# Reading an antibody interface on an AAA family ATPase

A tyrosine on a helix is the most distinctive feature of this site. Hydrophobic side chains and acidic ones crowd the helices around it, and a strand edge lies to one side. The target is an AAA family ATPase from the Terrabacteria group, perhaps a single domain of it, and the binder is an antibody Fv. Every structure and every binding effect described here is a computational prediction; nothing was measured experimentally.

Target sequence: MSHGESFFRIAESQFRGNGLYFLDEPEAALSPQRQLALLRKICMCVKNGAQFFIVTHSPILLGIPYAQILSFDEDGIHVTEYEDTDSYLVTSLFINRREYILKQILEDEQSYN

Starting design, heavy and light chains: VH: QVQLVQSGAEVKKPGSSVKVSCKASGGNLVDVRTSWVRQAPGQGLEWMGWILVLTSKTNYAQKFQGRVIITADESSNTAYMELNSLKSEDTAVYYCAKLMVKFKALGENVKLIKSVIWGQGTMVTVSS VL: DIVLTQTPLSLPVSLGDQASISCRSSQSTLDIFGINPLHWYLQKPGQSPKLLIYKASKRYSGVPDRFSGSGSGTDFTLKISRVEAEDLGVYFCSQHLRGYRYTFGAGTKLELK

The predicted pose of the binder on its target:
């Protein structure tokens, strides 16, 4: 059983509504559909009074409505908008401009070598 | 090197409309967001709104809500700002500023490089 | 809205002088993570504004080390250790505090005596 599937099974059985939860990259090894299922479960628990602190790189989980997003860099911690996250930018641009981005990163062989 | 070129100066009568264009050319950058800021003569900068190019989502300053329309044409890397029902106090230099990005392979890693680039400004004069 | 008050509005200097420009905010820009989203721009004659300092004290890429920013909360200062001809123009502070309208100071014109 993979780490991501074990975590998902625990989350399904442990989240009850209210409570304080800390999740560290809970999207690991989850398909996009599984990440949406996790998002849905989190949102239902929050509606019932739960609070979550989530460390994630997932553009799906970062999209949880009403969540405050914190960005960590060498200057410290600051609040950011969903559309300003690197996860959102990289993912949305790759999906929408796939060939353009592939050209940029694959035709840059000189800087690689 | 990327340049933003705005449309030329305009003289307008009160009650009319103006539409200013902002085109990015050169370089290998992708247009992500265009913001519009104006500067009335002798005054500071005033934010008007922005558009997210991929989704066309807009956010307008309350002062301009209902009078401003910001649009983008992804295929030409051009954004537009239209201001309706012009008044003499709308006389200003109108600037666009674009958040543009590119990806660069650096060894075994890929970096997202962000740049904020400003246009040259467009003078709009509203006089009767 | 957060009002930014710059002083002085005009700062006559000789080349090689040290220059100091103040920006005072009508309310604290310090967020709960200790970050001030207060930025400094230079607008040279006939040009658009260019970013110099972000987050109160961080120099933007390519900005000479003679420029420094300091301050926190409501009081911020931009210093130029040795003014050069290319530094002449109008300096603006700007605040980007989360979730609200961005505002700019009125500007400080750095000019030759």
């Amino acid at each position: 059983m993979s780490h991501g599937e074990s975590f998902f099974r625990i989350a399904e059985s442990q989240f009850r509504g209210n409570g304080l939860y800390f999740l560290d990259e809970p999207e690991a090894a989850l398909s996009p559909q599984r990440q949406l299922a996790l998002l849905r479960k989190i949102c239902m628990c929050v509606k019932n009074g739960a609070q979550f602190f989530i460390v994630t790189h997932s553009p799906i989980l970062l999209g949880i409505p009403y969540a405050q997003i914190l960005s960590f860099d060498e200057d410290g911690i600051h609040v950011t908008e969903y559309e300003d996250t690197d996860s959102y930018l990289v993912t949305s641009l790759f999906i929408n401009r796939r060939e353009y981005i592939l050209k940029q990163i694959l035709e840059d062989e000189q800087s690689y070598n | 090197q990327v340049q933003l070129v705005q449309s030329g100066a305009e003289v307008k009568k009160p009650g009319s409309s103006v539409k200013v264009s902002c085109k990015a050319s050169g370089g290998n950058l992708v247009d992500v967001r265009t913001s519009w800021v104006r500067q009335a003569p002798g005054q500071g900068l005033e934010w008007m709104g922005w558009i997210l190019v991929l989704t066309s989502k807009t956010n307008y300053a309350q002062k301009f809500q209902g009078r401003v329309i910001i649009t983008a044409d992804e295929s030409s890397n051009t954004a537009y700002m239209e201001l309706n029902s012009l008044k003499s106090e709308d006389t200003a230099v109108y600037y666009c500023a674009k958040l543009m990005v590119k990806f660069k392979a650096l060894g075994e890693n890929v970096k997202l490089i962000k740049s904020v680039i400003w246009g040259q400004g467009t003078m709009v004069t509203v006089s009767s | 809205d957060i009002v930014l008050t710059q002083t002085p509005l005009s700062l006559p200097v000789s080349l090689g002088d040290q220059a100091s420009i103040s920006c005072r905010s009508s309310q604290s820009t310090l967020d709960i993570f200790g970050i001030n989203p207060l930025h400094w721009y230079l607008q040279k004659p006939g040009q658009s504004p260019k970013l110099l300092i972000y987050k109160a004290s961080k120099r933007y890429s390519g900005v000479p080390d003679r420029f420094s920013g300091s301050g926190s909360g409501t009081d911020f200062t931009l210093k130029i250790s040795r003014v050069e001809a290319e530094d002449l123009g109008v300096y603006f502070c700007s605040q980007h505090l989360r979730g609200y309208r961005y505002t700019f100071g009125a500007g400080t014109k750095l000019e030759l005596k």

Numbering runs sequentially along each chain. The tyrosine is target Y100. In the starting model, heavy-chain N28 and L29 hydrogen-bond to it through their backbones, and V30 rests against it. The light chain covers the strand edge around target I77. This starting design is the first incumbent, the design each new one must beat.

## The helical patch and its surroundings

What happens when F103Q in heavy-chain CDR-H3 is combined with light-chain F33L in CDR-L1, Y54F in the framework and K58N in CDR-L2?

The design is predicted to be strongly deleterious, so the starting design remains the incumbent. There, heavy-chain F103 covers target V90, L93 and I101, while light-chain F33 covers L70, I77 and V79. K58 rests on target D75, which Y54 only grazes. The new model gives no reliable placement, so replacement contacts cannot be read. Glutamine's polarity probably suits the hydrophobic helix patch poorly, but the four mutations are not separated.

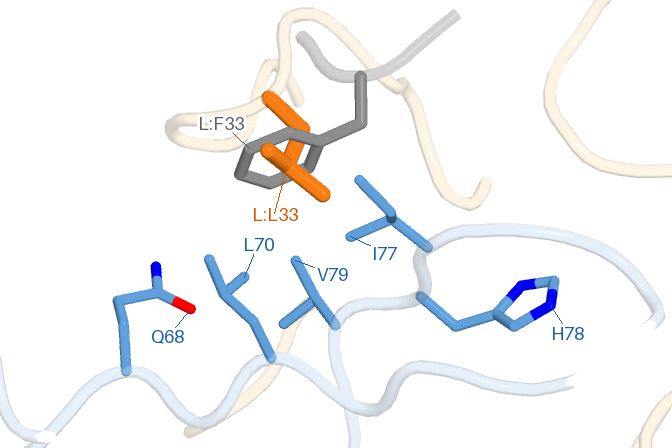
Light-chain F33L beside target L70, I77 and V79, with the old side chain in gray, the new one in orange and the target in blue. Only one of the repeated predictions is pictured each time, with dashes for its possible hydrogen bonds; the text goes by what most predictions agree on, which may be fewer bonds.

Can the heavy chain take N28R and L29Y in CDR-H1, L52I in CDR-H2 and A105D in CDR-H3?

This design is predicted to be deleterious, and the incumbent stands. N28 and L29 reach target Y100 through their backbones, N28 also bonding to Q104; L52 lies against target E83, and A105 has slight contact with I105 and D108. The variant's pose is too uncertain to show what replaces these. One plausible burden is A105D, which brings a negative charge near target D108.

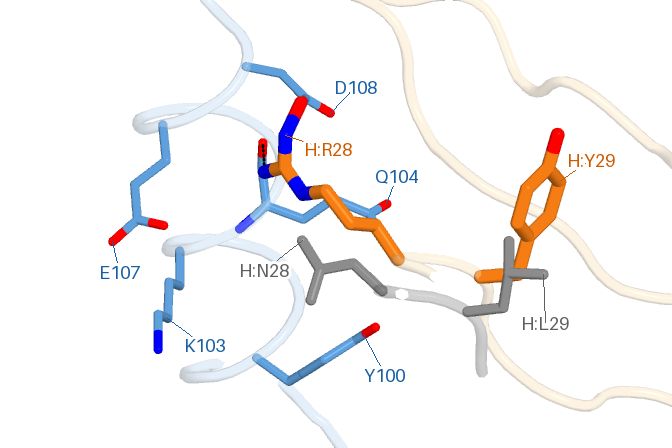
Heavy-chain N28R and L29Y near target Y100 and Q104.

Would larger aromatic side chains help CDR-H3, through heavy-chain G107Y and L112Y, with K104S alongside?

They are predicted to be strongly deleterious together, leaving the incumbent unchanged. L112 rests on target L89, G107 just meets target Y112, and K104 makes no lasting contact. The two tyrosines may be too bulky for their surroundings, though without a dependable pose this stays a guess.

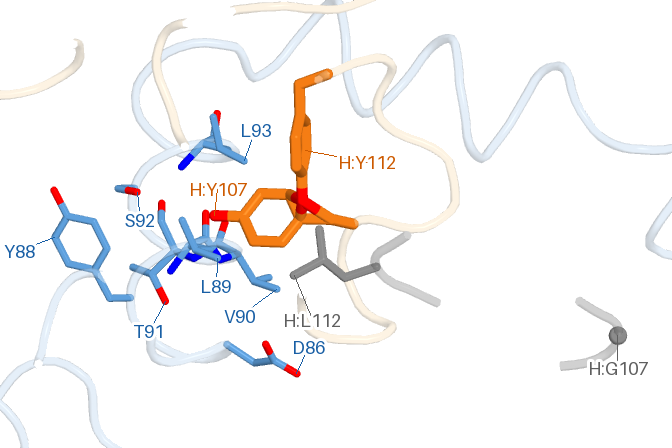
Heavy-chain G107Y and L112Y, laid onto the earlier design's pose, near target D86, L89 and L93.

What if CDR-H3 takes F103N, K104R, V110M and L112S, all in the heavy chain?

Again the design is predicted to be strongly deleterious, and the starting design holds its place. F103 and L112 supply hydrophobic cover for the helices, and V110 does the same at target I105. Asparagine and serine are small and polar, so they probably cover that surface less well. The model does not settle on a pose, and the share of each mutation is unknown.

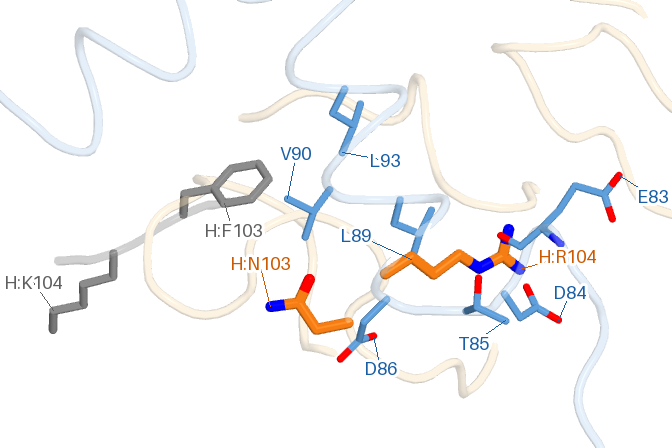
Heavy-chain F103N and K104R, laid onto the earlier design's pose, near target D86, L89, V90 and L93.

## The strand edge

How does the light chain fare with F33V and I35N in CDR-L1 and G99N in CDR-L3?

This design is predicted to be beneficial and becomes the incumbent, carrying all three mutations. V33 still covers target L70 and I77 and now touches H78 instead of V79. N35, where isoleucine made only slight contact, hydrogen-bonds to the backbone of target I77, and N99 rests on target E81. Elsewhere, light-chain K58 gains a hydrogen bond to the backbone of D75, while K55 loses its salt bridges with D73 and D75. A polar side chain at position 35 probably suits the exposed strand backbone, although no single mutation can claim the gain.

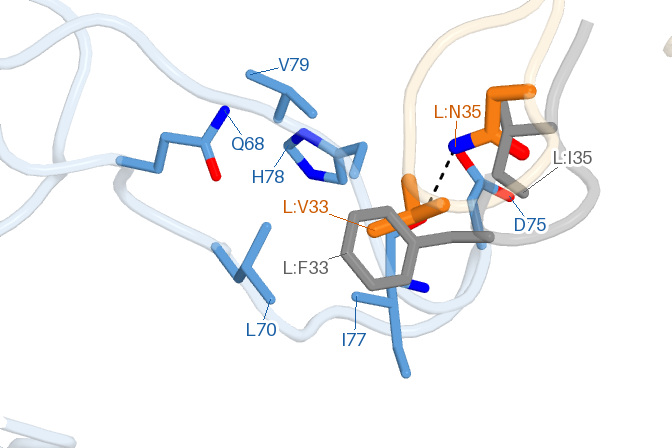
Light-chain F33V and I35N beside target L70, I77, H78 and V79.

From this new incumbent, what do heavy-chain R33E in CDR-H1 and A105P in CDR-H3 do, together with light-chain N99G in CDR-L3?

The combination is predicted to be strongly deleterious, so the incumbent stays. Heavy-chain R33 forms a salt bridge with target D84, and glutamate would place like charge against like, a likely source of trouble. A105 only brushes target I105, and N99G removes the side chain resting on E81. No trustworthy pose emerges for the variant.

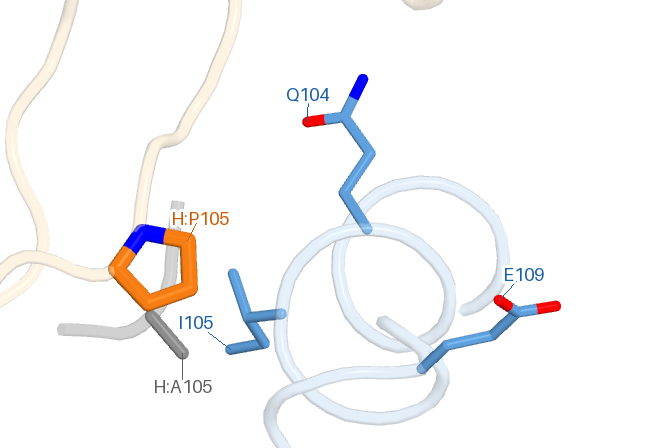
Heavy-chain A105P near target Q104, I105 and E109.

## Around Y100 and D84

What follows from heavy-chain V30I in CDR-H1 and N109D in CDR-H3, plus light-chain Y100H in CDR-L3?

The design is predicted to be beneficial, and its three mutations enter the incumbent. I30 keeps the contact with target Y100 and extends to I101, consistent with a slightly larger hydrophobic side chain. Light-chain H100 still rests on target D84 and adds a hydrogen bond to it. D109, like N109, has no lasting contact, so its role is unclear.

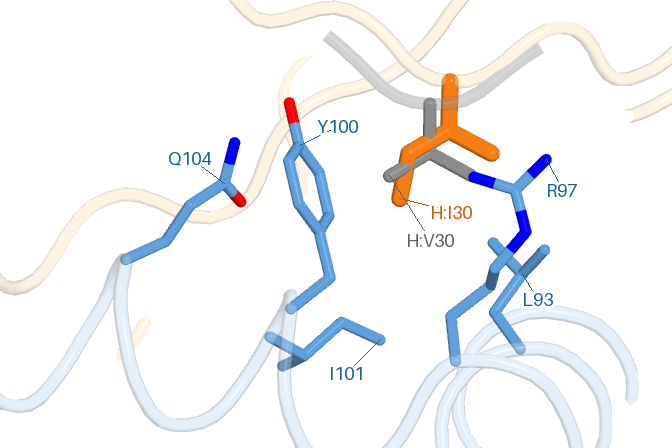
Heavy-chain V30I beside target Y100 and I101.

Can heavy-chain T55R in CDR-H2 be joined with light-chain N35L in CDR-L1 and N99H in CDR-L3?

Together they are predicted to be strongly deleterious, and the incumbent is kept. R55 does gain a salt bridge with target E83. However, L35 trades the hydrogen bond to the I77 backbone for hydrophobic contact with I77 and H78, and H99 loses its backbone bond to E81. The whole pose shifts, and heavy-chain I30 leaves Y100 and I101. The new charge pair probably does not repay these losses.

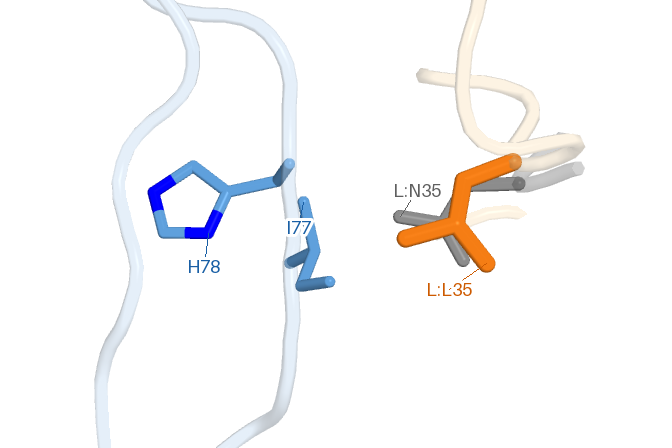
Light-chain N35L beside target I77 and H78.

## Heavy-chain loops over the helices

What is the effect of heavy-chain L52I and L54D in CDR-H2 and F103L in CDR-H3, with light-chain K55G in CDR-L2?

The design is predicted to be deleterious, so nothing is carried forward. I52 keeps leucine's contact with target E83. D54 only skims S92, L93 and N96, which L54 covers well; L103 retains I101 but loses V90, L93 and the backbone bond to Q104. G55 gives up lysine's hydrogen bond to H78. A charged aspartate is probably a poor match for the hydrophobic part of this surface.

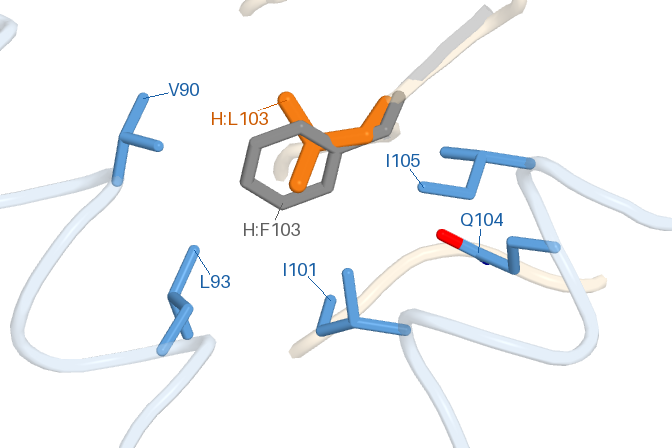
Heavy-chain F103L near target V90, L93, I101 and Q104.

Are gentler heavy-chain changes tolerated: L54I in CDR-H2, with F103Y and A105V in CDR-H3?

They are predicted to be strongly deleterious as a set, and the incumbent remains. L54 covers target S92, L93 and N96, F103 fills the patch of V90, L93 and I101, and A105 now rests on D108. The replacements keep much of the original character, and with no dependable pose the contacts do not explain the size of the loss.

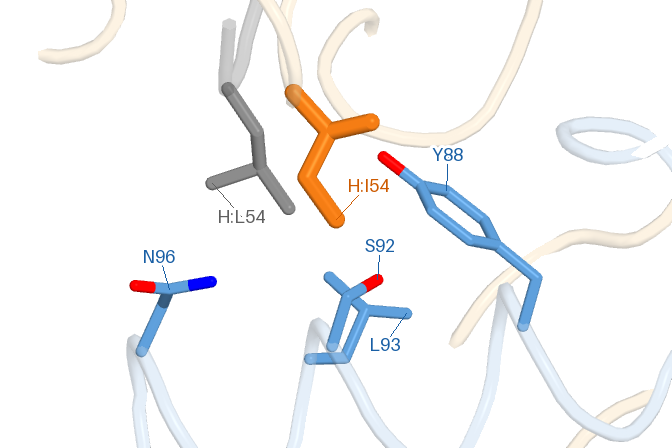
Heavy-chain L54I near target Y88, S92, L93 and N96.

## The acidic helix edge

What do heavy-chain L29G in CDR-H1 and L99K in CDR-H3 bring, alongside light-chain L97Q and R98E in CDR-L3?

This design is predicted to be beneficial, and all four mutations join the incumbent. K99 forms a salt bridge with target D84, where leucine had no steady partner; opposite charges make this a plausible contributor. G29 touches Y100 as lightly as L29 did, Q97 remains without contact, and E98 still only grazes E81. Heavy-chain V32 now covers target L89 and L93, although light-chain N99 no longer rests its side chain on E81.

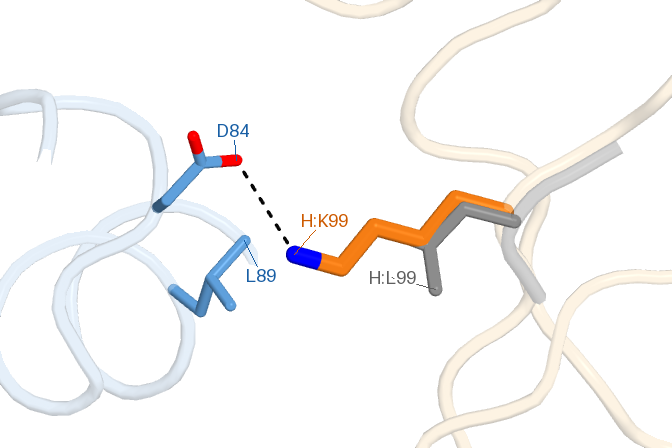
Heavy-chain L99K near target D84 and L89.

Does another positive charge help, through heavy-chain V32R in CDR-H1, with V110P in CDR-H3 and light-chain E98D in CDR-L3?

The design is predicted to be deleterious, and the incumbent holds. R32 forms a salt bridge with target D84, but K99 loses its own, so one charge pair may simply replace another. R32 also gives up L93, while I30 loses I101 and L54 loses L93. P110 still meets I105, and D98 makes only faint contacts.

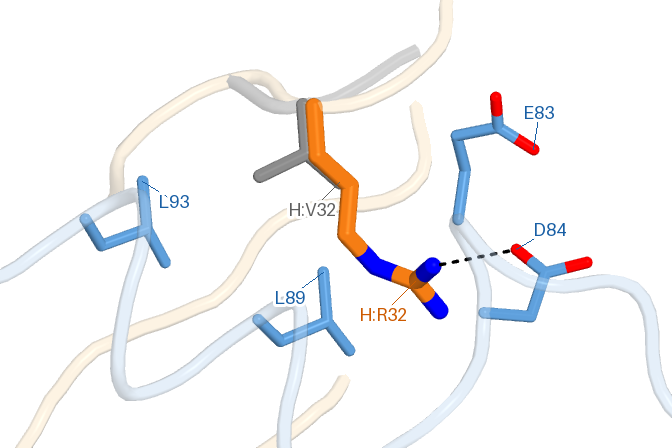
Heavy-chain V32R near target D84, L89 and L93.

What if heavy-chain R33Y in CDR-H1 and V110D in CDR-H3 are paired with light-chain Y54N in the framework?

This design is predicted to be strongly deleterious, leaving the incumbent in place. Y33 loses arginine's salt bridge with target D84 and merely skims E83 and D84. D110 abandons I105, and N54 drops the slight contact with D75. Light-chain K58 gains a salt bridge with D75, but the loss of a positive charge at position 33 probably matters more.

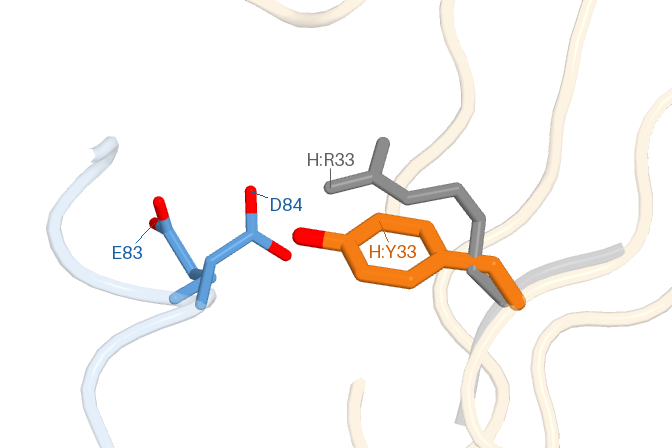
Heavy-chain R33Y near target E83 and D84.

## The light-chain rim and the central aromatic

Can heavy-chain K102H in CDR-H3 be combined with light-chain Y54H in the framework and H100Y in CDR-L3?

The result is predicted to be deleterious, so the incumbent is unchanged. Light-chain Y100 rests on target E81 but loses histidine's hydrogen bond to D84, a likely cost. H54 lets go of D75, H102 grazes Q104 much as K102 did, and heavy-chain L112 no longer touches D86.

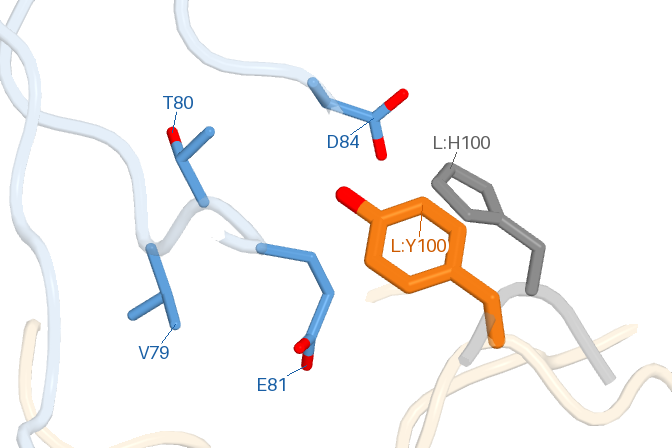
Light-chain H100Y near target E81 and D84.

How does F103Y fare with G107M, both in heavy-chain CDR-H3, and light-chain N99I in CDR-L3?

The design is predicted to be strongly deleterious, and the incumbent stays. Y103 keeps the backbone bond to target Q104, adds a hydrogen bond to the backbone of V90 and touches I105, but leaves L93. M107 loses a slight contact with Y112, and I99 loses the backbone bond to E81. V110 also leaves I105. These scattered losses may contribute, but they do not fully explain so large a drop.

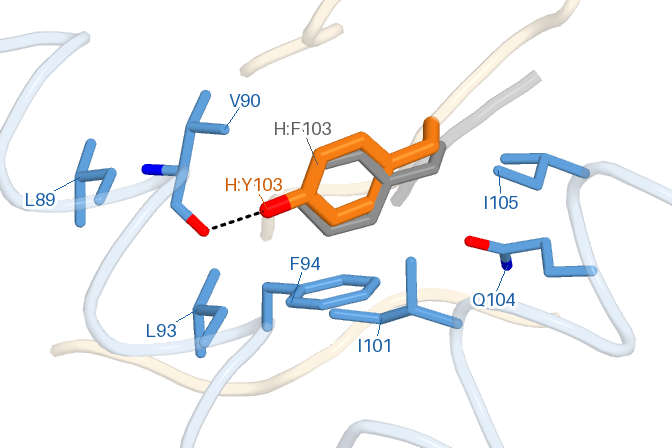
Heavy-chain F103Y near target V90, L93, I101 and Q104.

## The overall best design

The best design is the incumbent that gained heavy-chain L29G and L99K with light-chain L97Q and R98E, on top of the earlier accepted mutations. It is predicted to be strongly beneficial relative to the start, with a confidently modelled interface.

Final design, heavy and light chains: VH: QVQLVQSGAEVKKPGSSVKVSCKASGGNGIDVRTSWVRQAPGQGLEWMGWILVLTSKTNYAQKFQGRVIITADESSNTAYMELNSLKSEDTAVYYCAKKMVKFKALGEDVKLIKSVIWGQGTMVTVSS VL: DIVLTQTPLSLPVSLGDQASISCRSSQSTLDIVGNNPLHWYLQKPGQSPKLLIYKASKRYSGVPDRFSGSGSGTDFTLKISRVEAEDLGVYFCSQHQENHRYTFGAGTKLELK

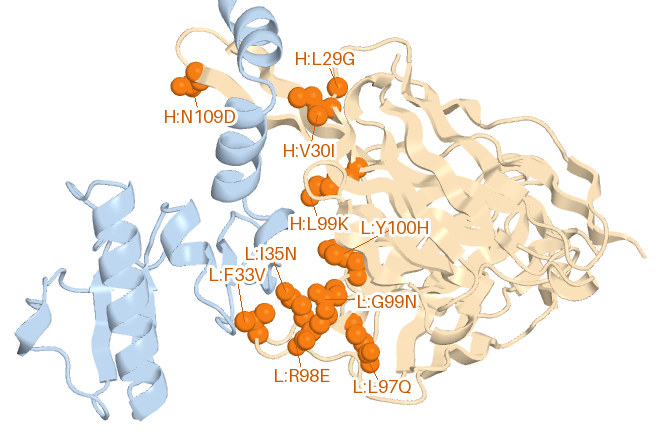
The whole final complex, with the target pale blue, the binder pale orange and the side chains that differ from the start shown as orange spheres.

## What this target wants from a binder

The predictions favor a hydrophobic centre on the helices. Heavy-chain F103 covers target V90, L93 and I101, and L54 covers S92, L93 and N96. Every replacement tried at either position sits in a losing design, even the conservative ones, but always with other mutations. Isoleucine at heavy-chain 30 suits Y100 and I101, and hydrophobic side chains at 32, 110 and 112 complete the cover.

Around that centre, the predictions favor positive charge facing the acids: heavy-chain R33 and K99 toward D84, and K114 toward D86. Replacing R33 with glutamate or tyrosine accompanies large losses. More charge is not automatically better, as T55R and V32R both form salt bridges within losing designs.

On the strand edge, the light chain does best with a small hydrophobic side chain at 33, and with N35, whose side chain bonds to the I77 backbone. N99 and H100 serve E81 and D84, and their tested replacements all fall in losing designs. What the predictions advise against is polar or acidic side chains over the hydrophobic patch, acidic ones facing D84, and bulk at heavy-chain 107. Because mutations were tested in groups, these are tendencies rather than proven effects of single residues.